The target was mitochondrial Cx9C motif-containing protein 4, from saccharomyceta.

Target sequence: MGLQDDLRTNPPCHPRACAIQDCLTKNNYNEAKCDKLIDALYECCQAFYEKNGEQAKTVSCPKPDLLRLKIKQRKEGQ

Starting antibody Fv, with heavy and light chains each numbered sequentially: VH: QVQLVQSGAEVKKPGSSVKVSCKASGYSLNDNLVSWVRQAPGQGLEYLGYIIISLGTANYNEKFKGRVTITADKSTSTAYMELSSLRSEDTAVYYCARNNYNSFDPDAFDVWGQGTMVTVSS VL: DVVMTQSPLSLPVTLGQPASISCRSSQSVLNSFGIYLLNWFQQRPGQSPRRLIYKASNRSSGVPDRFSGSGSGTDFTLKISRVEAEDVGVYYCMQSDHDPPTFGQGTKLEIK

Folding the sequences together gives this model.
Amino acid sequence: MGLQDDLRTNPPCHPRACAIQDCLTKNNYNEAKCDKLIDALYECCQAFYEKNGEQAKTVSCPKPDLLRLKIKQRKEGQ
Amino acid sequence: QVQLVQSGAEVKKPGSSVKVSCKASGYSLNDNLVSWVRQAPGQGLEYLGYIIISLGTANYNEKFKGRVTITADKSTSTAYMELSSLRSEDTAVYYCARNNYNSFDPDAFDVWGQGTMVTVSS
Amino acid sequence: DVVMTQSPLSLPVTLGQPASISCRSSQSVLNSFGIYLLNWFQQRPGQSPRRLIYKASNRSSGVPDRFSGSGSGTDFTLKISRVEAEDVGVYYCMQSDHDPPTFGQGTKLEIK
Repeated sequence: MGLQDDLRTNPPCHPRACAIQDCLTKNNYNEAKCDKLIDALYECCQAFYEKNGEQAKTVSCPKPDLLRLKIKQRKEGQ
Repeated sequence: QVQLVQSGAEVKKPGSSVKVSCKASGYSLNDNLVSWVRQAPGQGLEYLGYIIISLGTANYNEKFKGRVTITADKSTSTAYMELSSLRSEDTAVYYCARNNYNSFDPDAFDVWGQGTMVTVSS
Repeated sequence: DVVMTQSPLSLPVTLGQPASISCRSSQSVLNSFGIYLLNWFQQRPGQSPRRLIYKASNRSSGVPDRFSGSGSGTDFTLKISRVEAEDVGVYYCMQSDHDPPTFGQGTKLEIK
């Protein structure tokens, strides 16, 4: 399912959050094993805020400033 | 061993302002959230807000918006909390705490400062 | 704001006996990834709070294994298997799922 489809779910980006939950459950909450899925969620979250503005909310995404921090941390930690 | 060090106790008059600092010993806080929490004498804990030092962005508990200003100095990796228009009800110990925010949940308040007593009296 | 309700508020305990503290949230604190963002803090007399438990059941580094957290939904429990003199203080639960983070009222643990 592509990015545009995931932006239209209720809540927005929900399929990508679900994929992470499944990965975490399977891997004893070792998030390093779920890195690609976490990056995919952040791609959706960036698109969500670009489309809807930074006052918009979805439970699937961190707040905009936290999202920017997490993206920064992942670039520097990788 | 991570340790947060805060500025010393303050005695203030009503209507004035206070600015409390918070700095980590032995590492940089730049990529953490630094949160501020206060505790009035004999009372529980009350959240004020946070700052992301590396981004310079702050977020506030709506209850305190307009009176609390949370800032940072990125070059010294120091967070500051300023409370204006002080009243006697603002007498409290003010704590900073680290949130080492991970990818999908905050690692909330895993390290605390020693606290800064702010006394507001006539 | 999410209301965190602790029970009991005062907990006198005999040394070496177990202690149990309840925390109830007014809303679910389960995030989108299936993690309960429920934390427990200990504040010894005259000291800063210290985190004991995060994600409902994970012990923070350096916390003795006599402390354990459990719970689901809106009901959470902190247990101390054998109370020691150093455990005297006030215990707070806190949710970090909803803005703003909110704390329970505190439970004062005393040796009787």

Every structure and every effect on binding described here was computed, not measured in an experiment.

## Step 1: heavy L55W

For heavy L55W, predicted affinity went down. The leucine, in CDR-H2, had rested against R68 and L69 on a target helix. With tryptophan there, the complex could not be modeled with confidence, so the new contacts were unknown. The indole ring may have been too bulky for a space that suited leucine. The starting design remained the baseline.

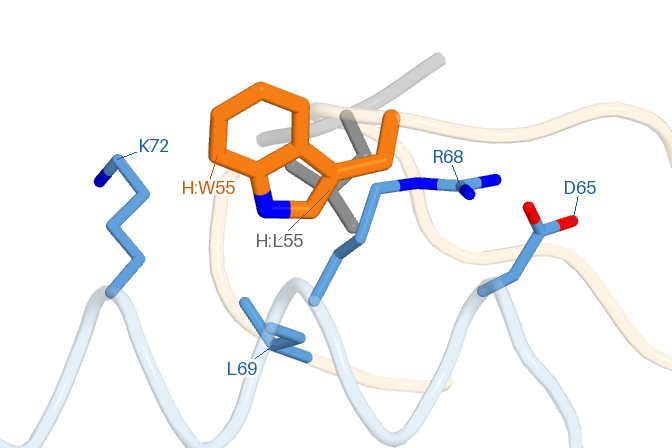
Heavy L55W, with the old side chain in gray, the new one in orange, and target D65, R68, L69 and K72 in blue. Each close-up shows one of several predicted models, with close polar atoms joined by dashes; the text goes by what most predictions agree on, which may be fewer bonds.

## Step 2: heavy F104Y

The substitution modeled here was heavy F104Y, and it appeared to impair binding. This CDR-H3 phenylalanine had nestled among target L24, E31 and I38, whereas the tyrosine variant gave no reliable binding geometry. Tyrosine adds only a hydroxyl, which suggests that this largely hydrophobic site had little room or poor partners for a polar group. Phenylalanine was retained.

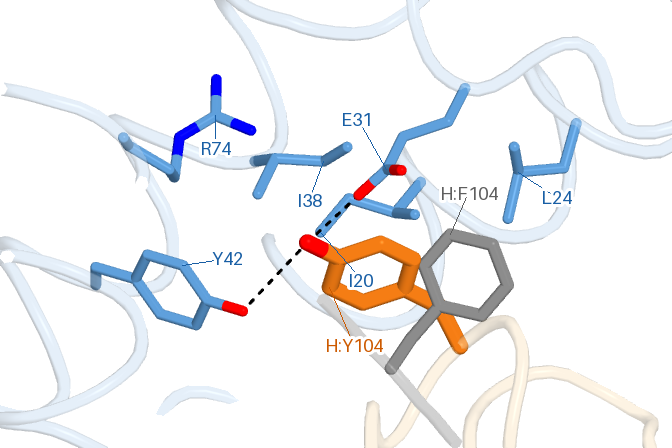
Heavy F104Y among target I20, L24, E31, I38, Y42 and R74.

## Step 3: heavy S54Y

With heavy S54Y present, the binder's hold was predicted to stay about the same. In CDR-H2, serine had only grazed target L69 and K72, while tyrosine lay against K72. Contacts appeared elsewhere, including a salt bridge from light K55 to target E31, but heavy L55 lost its packing against target L69. The rearrangement brought no clear net benefit, and serine stayed.

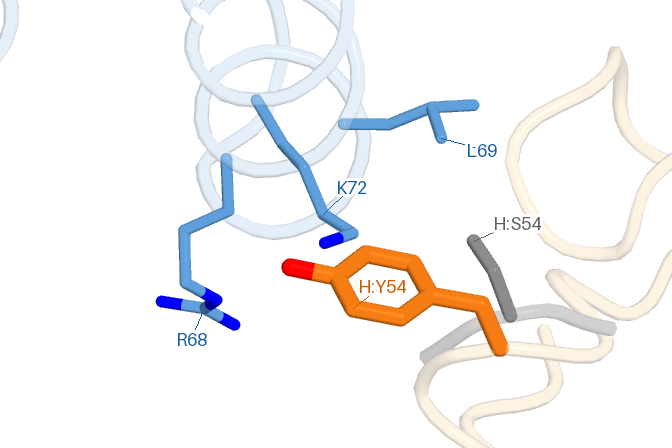
Heavy S54Y beside target R68, L69 and K72.

## Step 4: heavy Y50D

Versus the baseline, heavy Y50D was predicted to be by far the weaker binder. The CDR-H2 tyrosine had hydrogen-bonded to target D65 and packed against D65 and L66. The variant could not be placed confidently, but a plausible reading is that aspartate removed the ring's packing and brought a negative charge toward an acidic partner. The substitution was discarded.

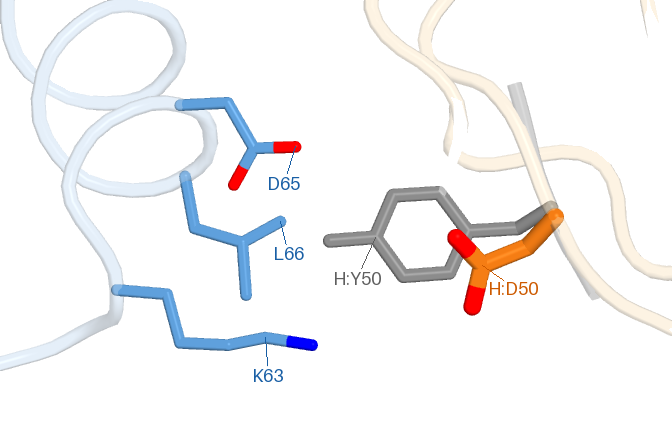
Heavy Y50D, laid onto the earlier design's pose, with target K63, D65 and L66.

## Step 5: light S32A

Once light S32A was in place, the antibody was predicted to bind much more tightly. The CDR-L1 serine had hydrogen-bonded to the backbone of V59, in a target loop. Alanine gave up that bond and only brushed target A17, Q21, V59 and S60, so the contacts did not explain the gain. A polar group must shed water to enter an interface, and perhaps this bond had not repaid that cost. The variant became the baseline.

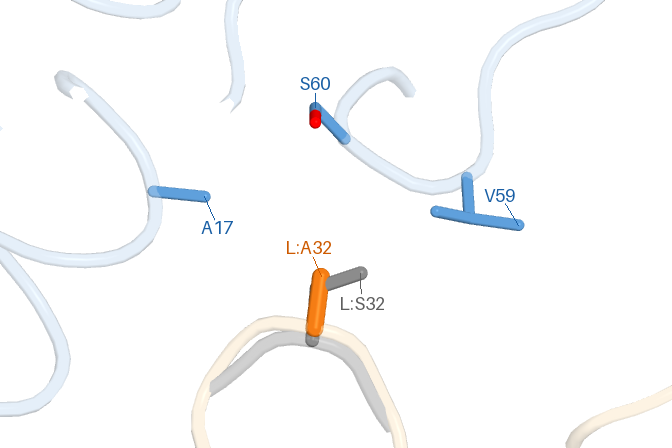
Light S32A near target A17, V59 and S60.

## Step 6: heavy T57S

For heavy T57S, predicted affinity was essentially flat. Threonine at this CDR-H2 position had scarcely reached target D65, while serine packed against it and formed a hydrogen bond. Heavy Y50 already bonded to that aspartate, so another partner may have added little. The baseline kept threonine.

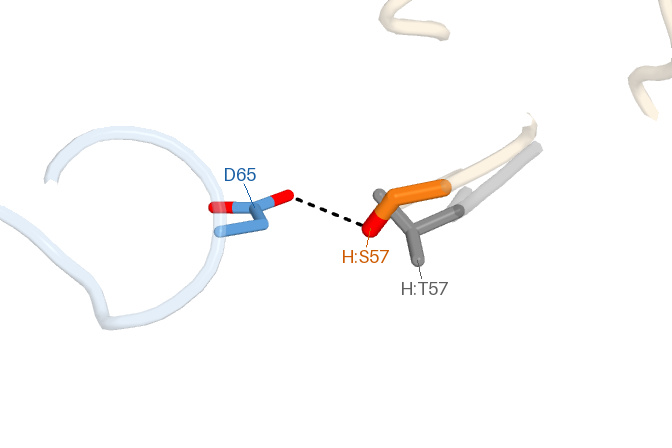
Heavy T57S next to target D65.

## Step 7: heavy Y50E

Modeled next was heavy Y50E, which appeared to impair binding severely. Tyrosine had supplied both packing and a hydrogen bond to target D65, and the glutamate variant yielded no trustworthy pose. Both acids had now fared poorly here despite their different lengths, consistent with repulsion from target D65, loss of the aromatic ring, or both. Tyrosine stayed.

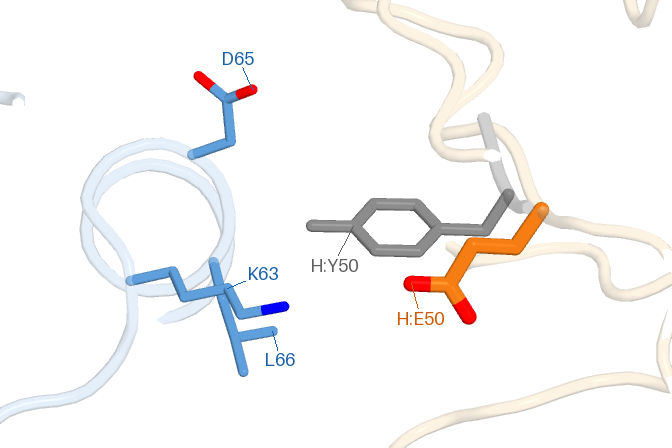
Heavy Y50E with target K63, D65 and L66.

## Step 8: light D99G

With light D99G present, the binder's hold was expected to loosen greatly. The CDR-L3 aspartate had packed against target K63 and formed a salt bridge with it. Glycine made no lasting contact, and the binder shifted on the target. The charge pair probably helped set the orientation, although glycine's flexibility could also have disturbed the loop. The baseline was unchanged.

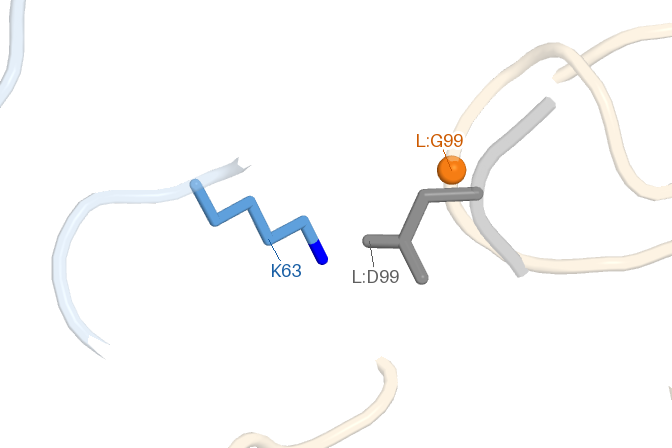
Light D99G beside target K63.

## Step 9: heavy L33R

Against the baseline, heavy L33R was computed to be a much weaker binder. The CDR-H1 leucine had made a hydrophobic contact with target L66, and no dependable arrangement emerged for arginine. A long, positively charged side chain was probably a poor match for that nonpolar spot, especially with target K63 nearby. Leucine was kept.

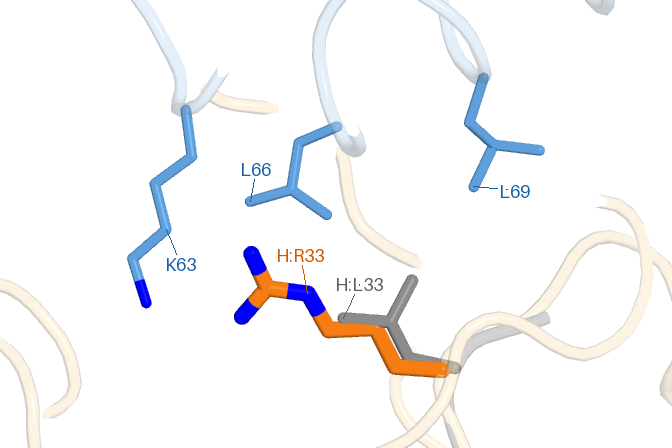
Heavy L33R, laid onto the earlier design's pose, with target K63, L66 and L69.

## Step 10: light D99L

Once light D99L was introduced, the antibody was predicted to bind more loosely. The salt bridge and packing with target K63 gave way to glancing contact with target N28 and Y29, and heavy F104 came away from target I20. Since leucine also fell short of aspartate, missing charge seemed a better explanation at this position than flexibility alone. The substitution was set aside.

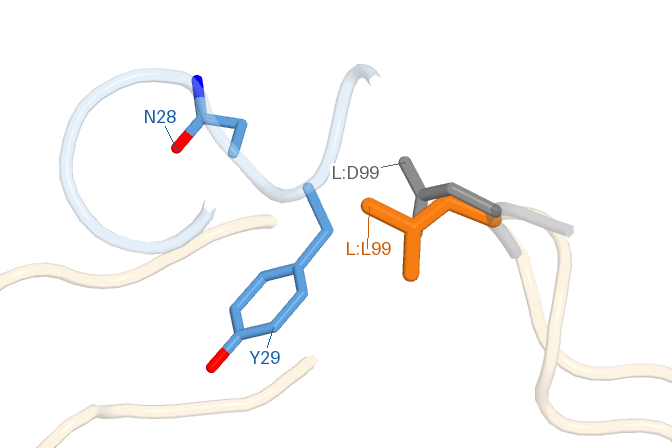
Light D99L, with the old binder laid onto the new pose, near target N28 and Y29.

## Step 11: heavy D105V

For heavy D105V, predicted affinity went sharply up. The CDR-H3 aspartate had made no consistent target contact, and valine only skimmed target E31. Next door, heavy F104 traded packing against target L24 for L41. Valine's own contact seemed too slight to explain the gain. Removing a negative charge near target E31 may have helped, as may reseating the neighboring ring. This variant, which also carried light S32A, became the baseline.

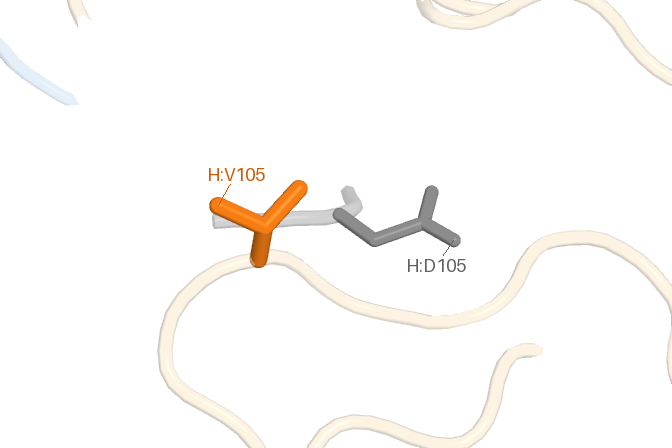
Heavy D105V, with no target residue close enough to be drawn.

## Step 12: light D99L

Light D99L was modeled again, now on the new baseline, and it appeared to impair binding greatly. This time leucine packed against target K63, but it could not replace aspartate's salt bridge, and heavy N59 also lost its hydrogen bond to that lysine. Nonpolar contact was apparently no substitute for pairing with the charge. Aspartate was retained.

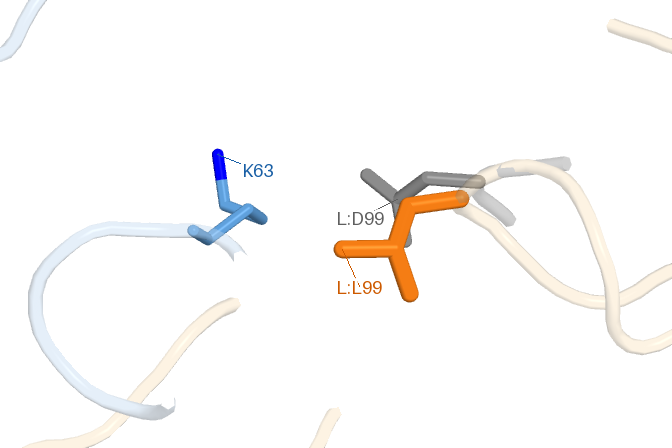
Light D99L next to target K63.

## Step 13: heavy S103N

With heavy S103N present, the binder's hold was predicted to loosen. The CDR-H3 serine had made a backbone hydrogen bond with target K70. Asparagine instead bonded to target E31 and R74 and packed against I38. Those richer contacts did not account for the decline, though the lost bond may have mattered more, or the amide may have been costly to bury. Serine stayed.

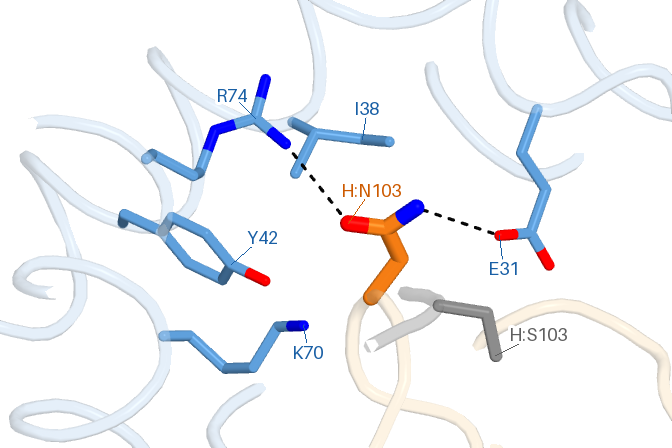
Heavy S103N, with the old binder laid onto the new pose, among target E31, I38, Y42, K70 and R74.

## Step 14: heavy Y101A

Versus the baseline, heavy Y101A was predicted to be the stronger binder. The CDR-H3 tyrosine had packed against target L66, L69 and K70, with backbone hydrogen bonds to K70 and Q73. Alanine kept only the bond to K70.

The surrounding contacts reorganized. Target L66 left heavy L33, Y50 and I52 for heavy P106, while heavy D31 gained packing against target L69 and heavy T57 bonded to target D65. Removing the ring may have let the loops settle more comfortably along the target helix. The substitution joined the baseline.

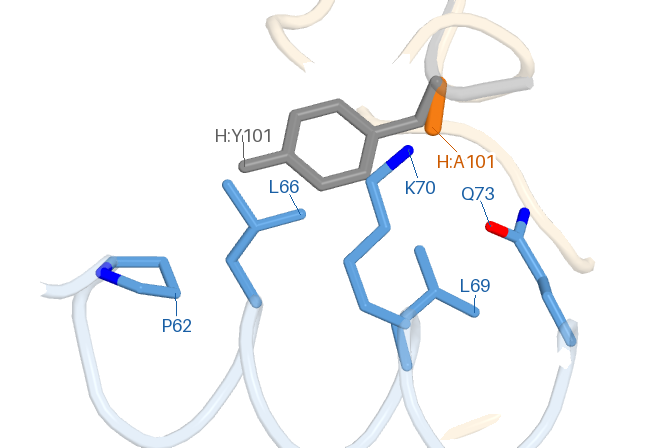
Heavy Y101A with target P62, L66, L69, K70 and Q73.

## Step 15: heavy F104D

Once heavy F104D was in place, the antibody was predicted to bind far more loosely. By now the phenylalanine had been packed among target I20, E31, I38, L41 and Y42. Aspartate kept the backbone hydrogen bond with target E31 and added a hydrogen bond to Y42 and a salt bridge with R74. However, it lost target I20 and L41 and put its charge close to the acidic E31. The new polar contacts apparently could not offset those costs, and phenylalanine was kept.

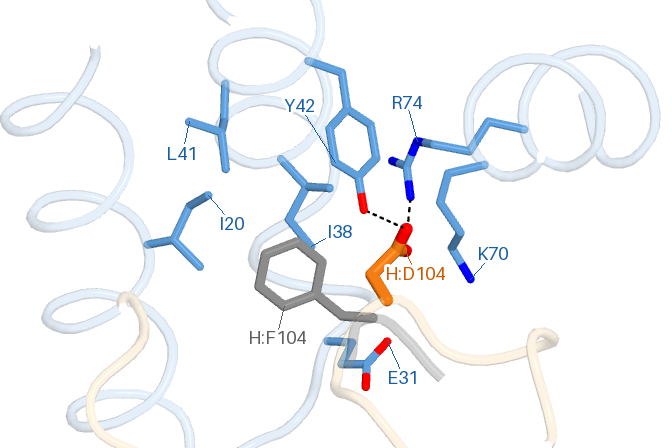
Heavy F104D among target I20, E31, I38, L41, Y42 and R74.

## Step 16: light A32Q

For light A32Q, predicted affinity went down. Alanine had come to rest against target V59, whereas glutamine packed against A17 and restored a hydrogen bond to the V59 backbone. Light I35 gained contact with target Y29, but heavy F104 lost target L41. Serine and glutamine both made the backbone bond and both trailed alanine, suggesting a preference for a small nonpolar group. The baseline stood.

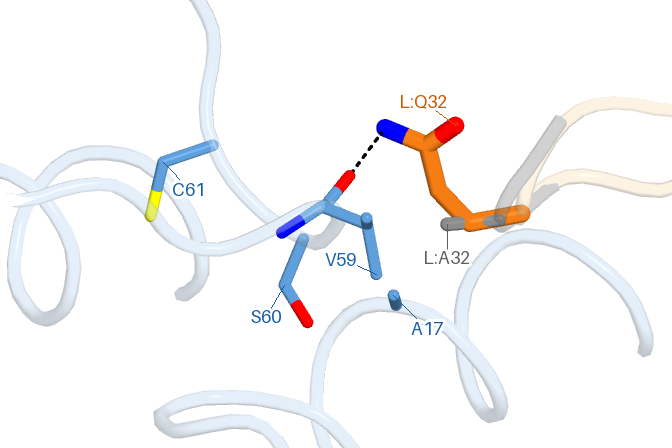
Light A32Q near target A17, V59, S60 and C61.

## The final design and the target's preferences

The best design carried light S32A, heavy D105V and heavy Y101A, and was predicted to bind far better than the start.

Final sequence: VH: QVQLVQSGAEVKKPGSSVKVSCKASGYSLNDNLVSWVRQAPGQGLEYLGYIIISLGTANYNEKFKGRVTITADKSTSTAYMELSSLRSEDTAVYYCARNNANSFVPDAFDVWGQGTMVTVSS VL: DVVMTQSPLSLPVTLGQPASISCRSSQSVLNAFGIYLLNWFQQRPGQSPRRLIYKASNRSSGVPDRFSGSGSGTDFTLKISRVEAEDVGVYYCMQSDHDPPTFGQGTKLEIK

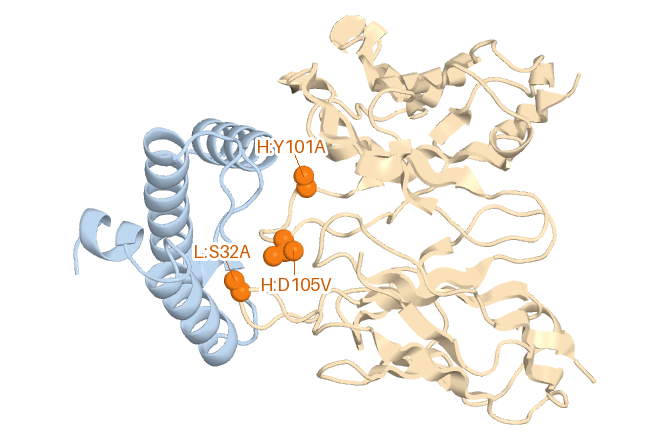
The final complex, with the target in pale blue, the binder in pale orange, and side chains that differ from the start as orange spheres.

The predictions favored phenylalanine at heavy 104, seated among target I20, I38, L41 and Y42, over tyrosine or aspartate. They also favored aspartate at light 99 to pair with target K63, tyrosine at heavy 50 to meet target D65, and leucine over tryptophan at heavy 55 against target L69. Light F33 and heavy I52 added hydrophobic packing, and heavy D31 formed a salt bridge with target K72, although these three were never varied.

Around those anchors, the predictions preferred modest side chains: alanine at light 32 and heavy 101, serine at heavy 103 and valine at heavy 105. They disfavored acids near target D65 or E31, arginine at heavy 33, and loss of the charge opposite target K63. Extra hydrogen bonds alone did not ensure better predicted binding, which appeared to depend more on matching charges and keeping the hydrophobic site filled.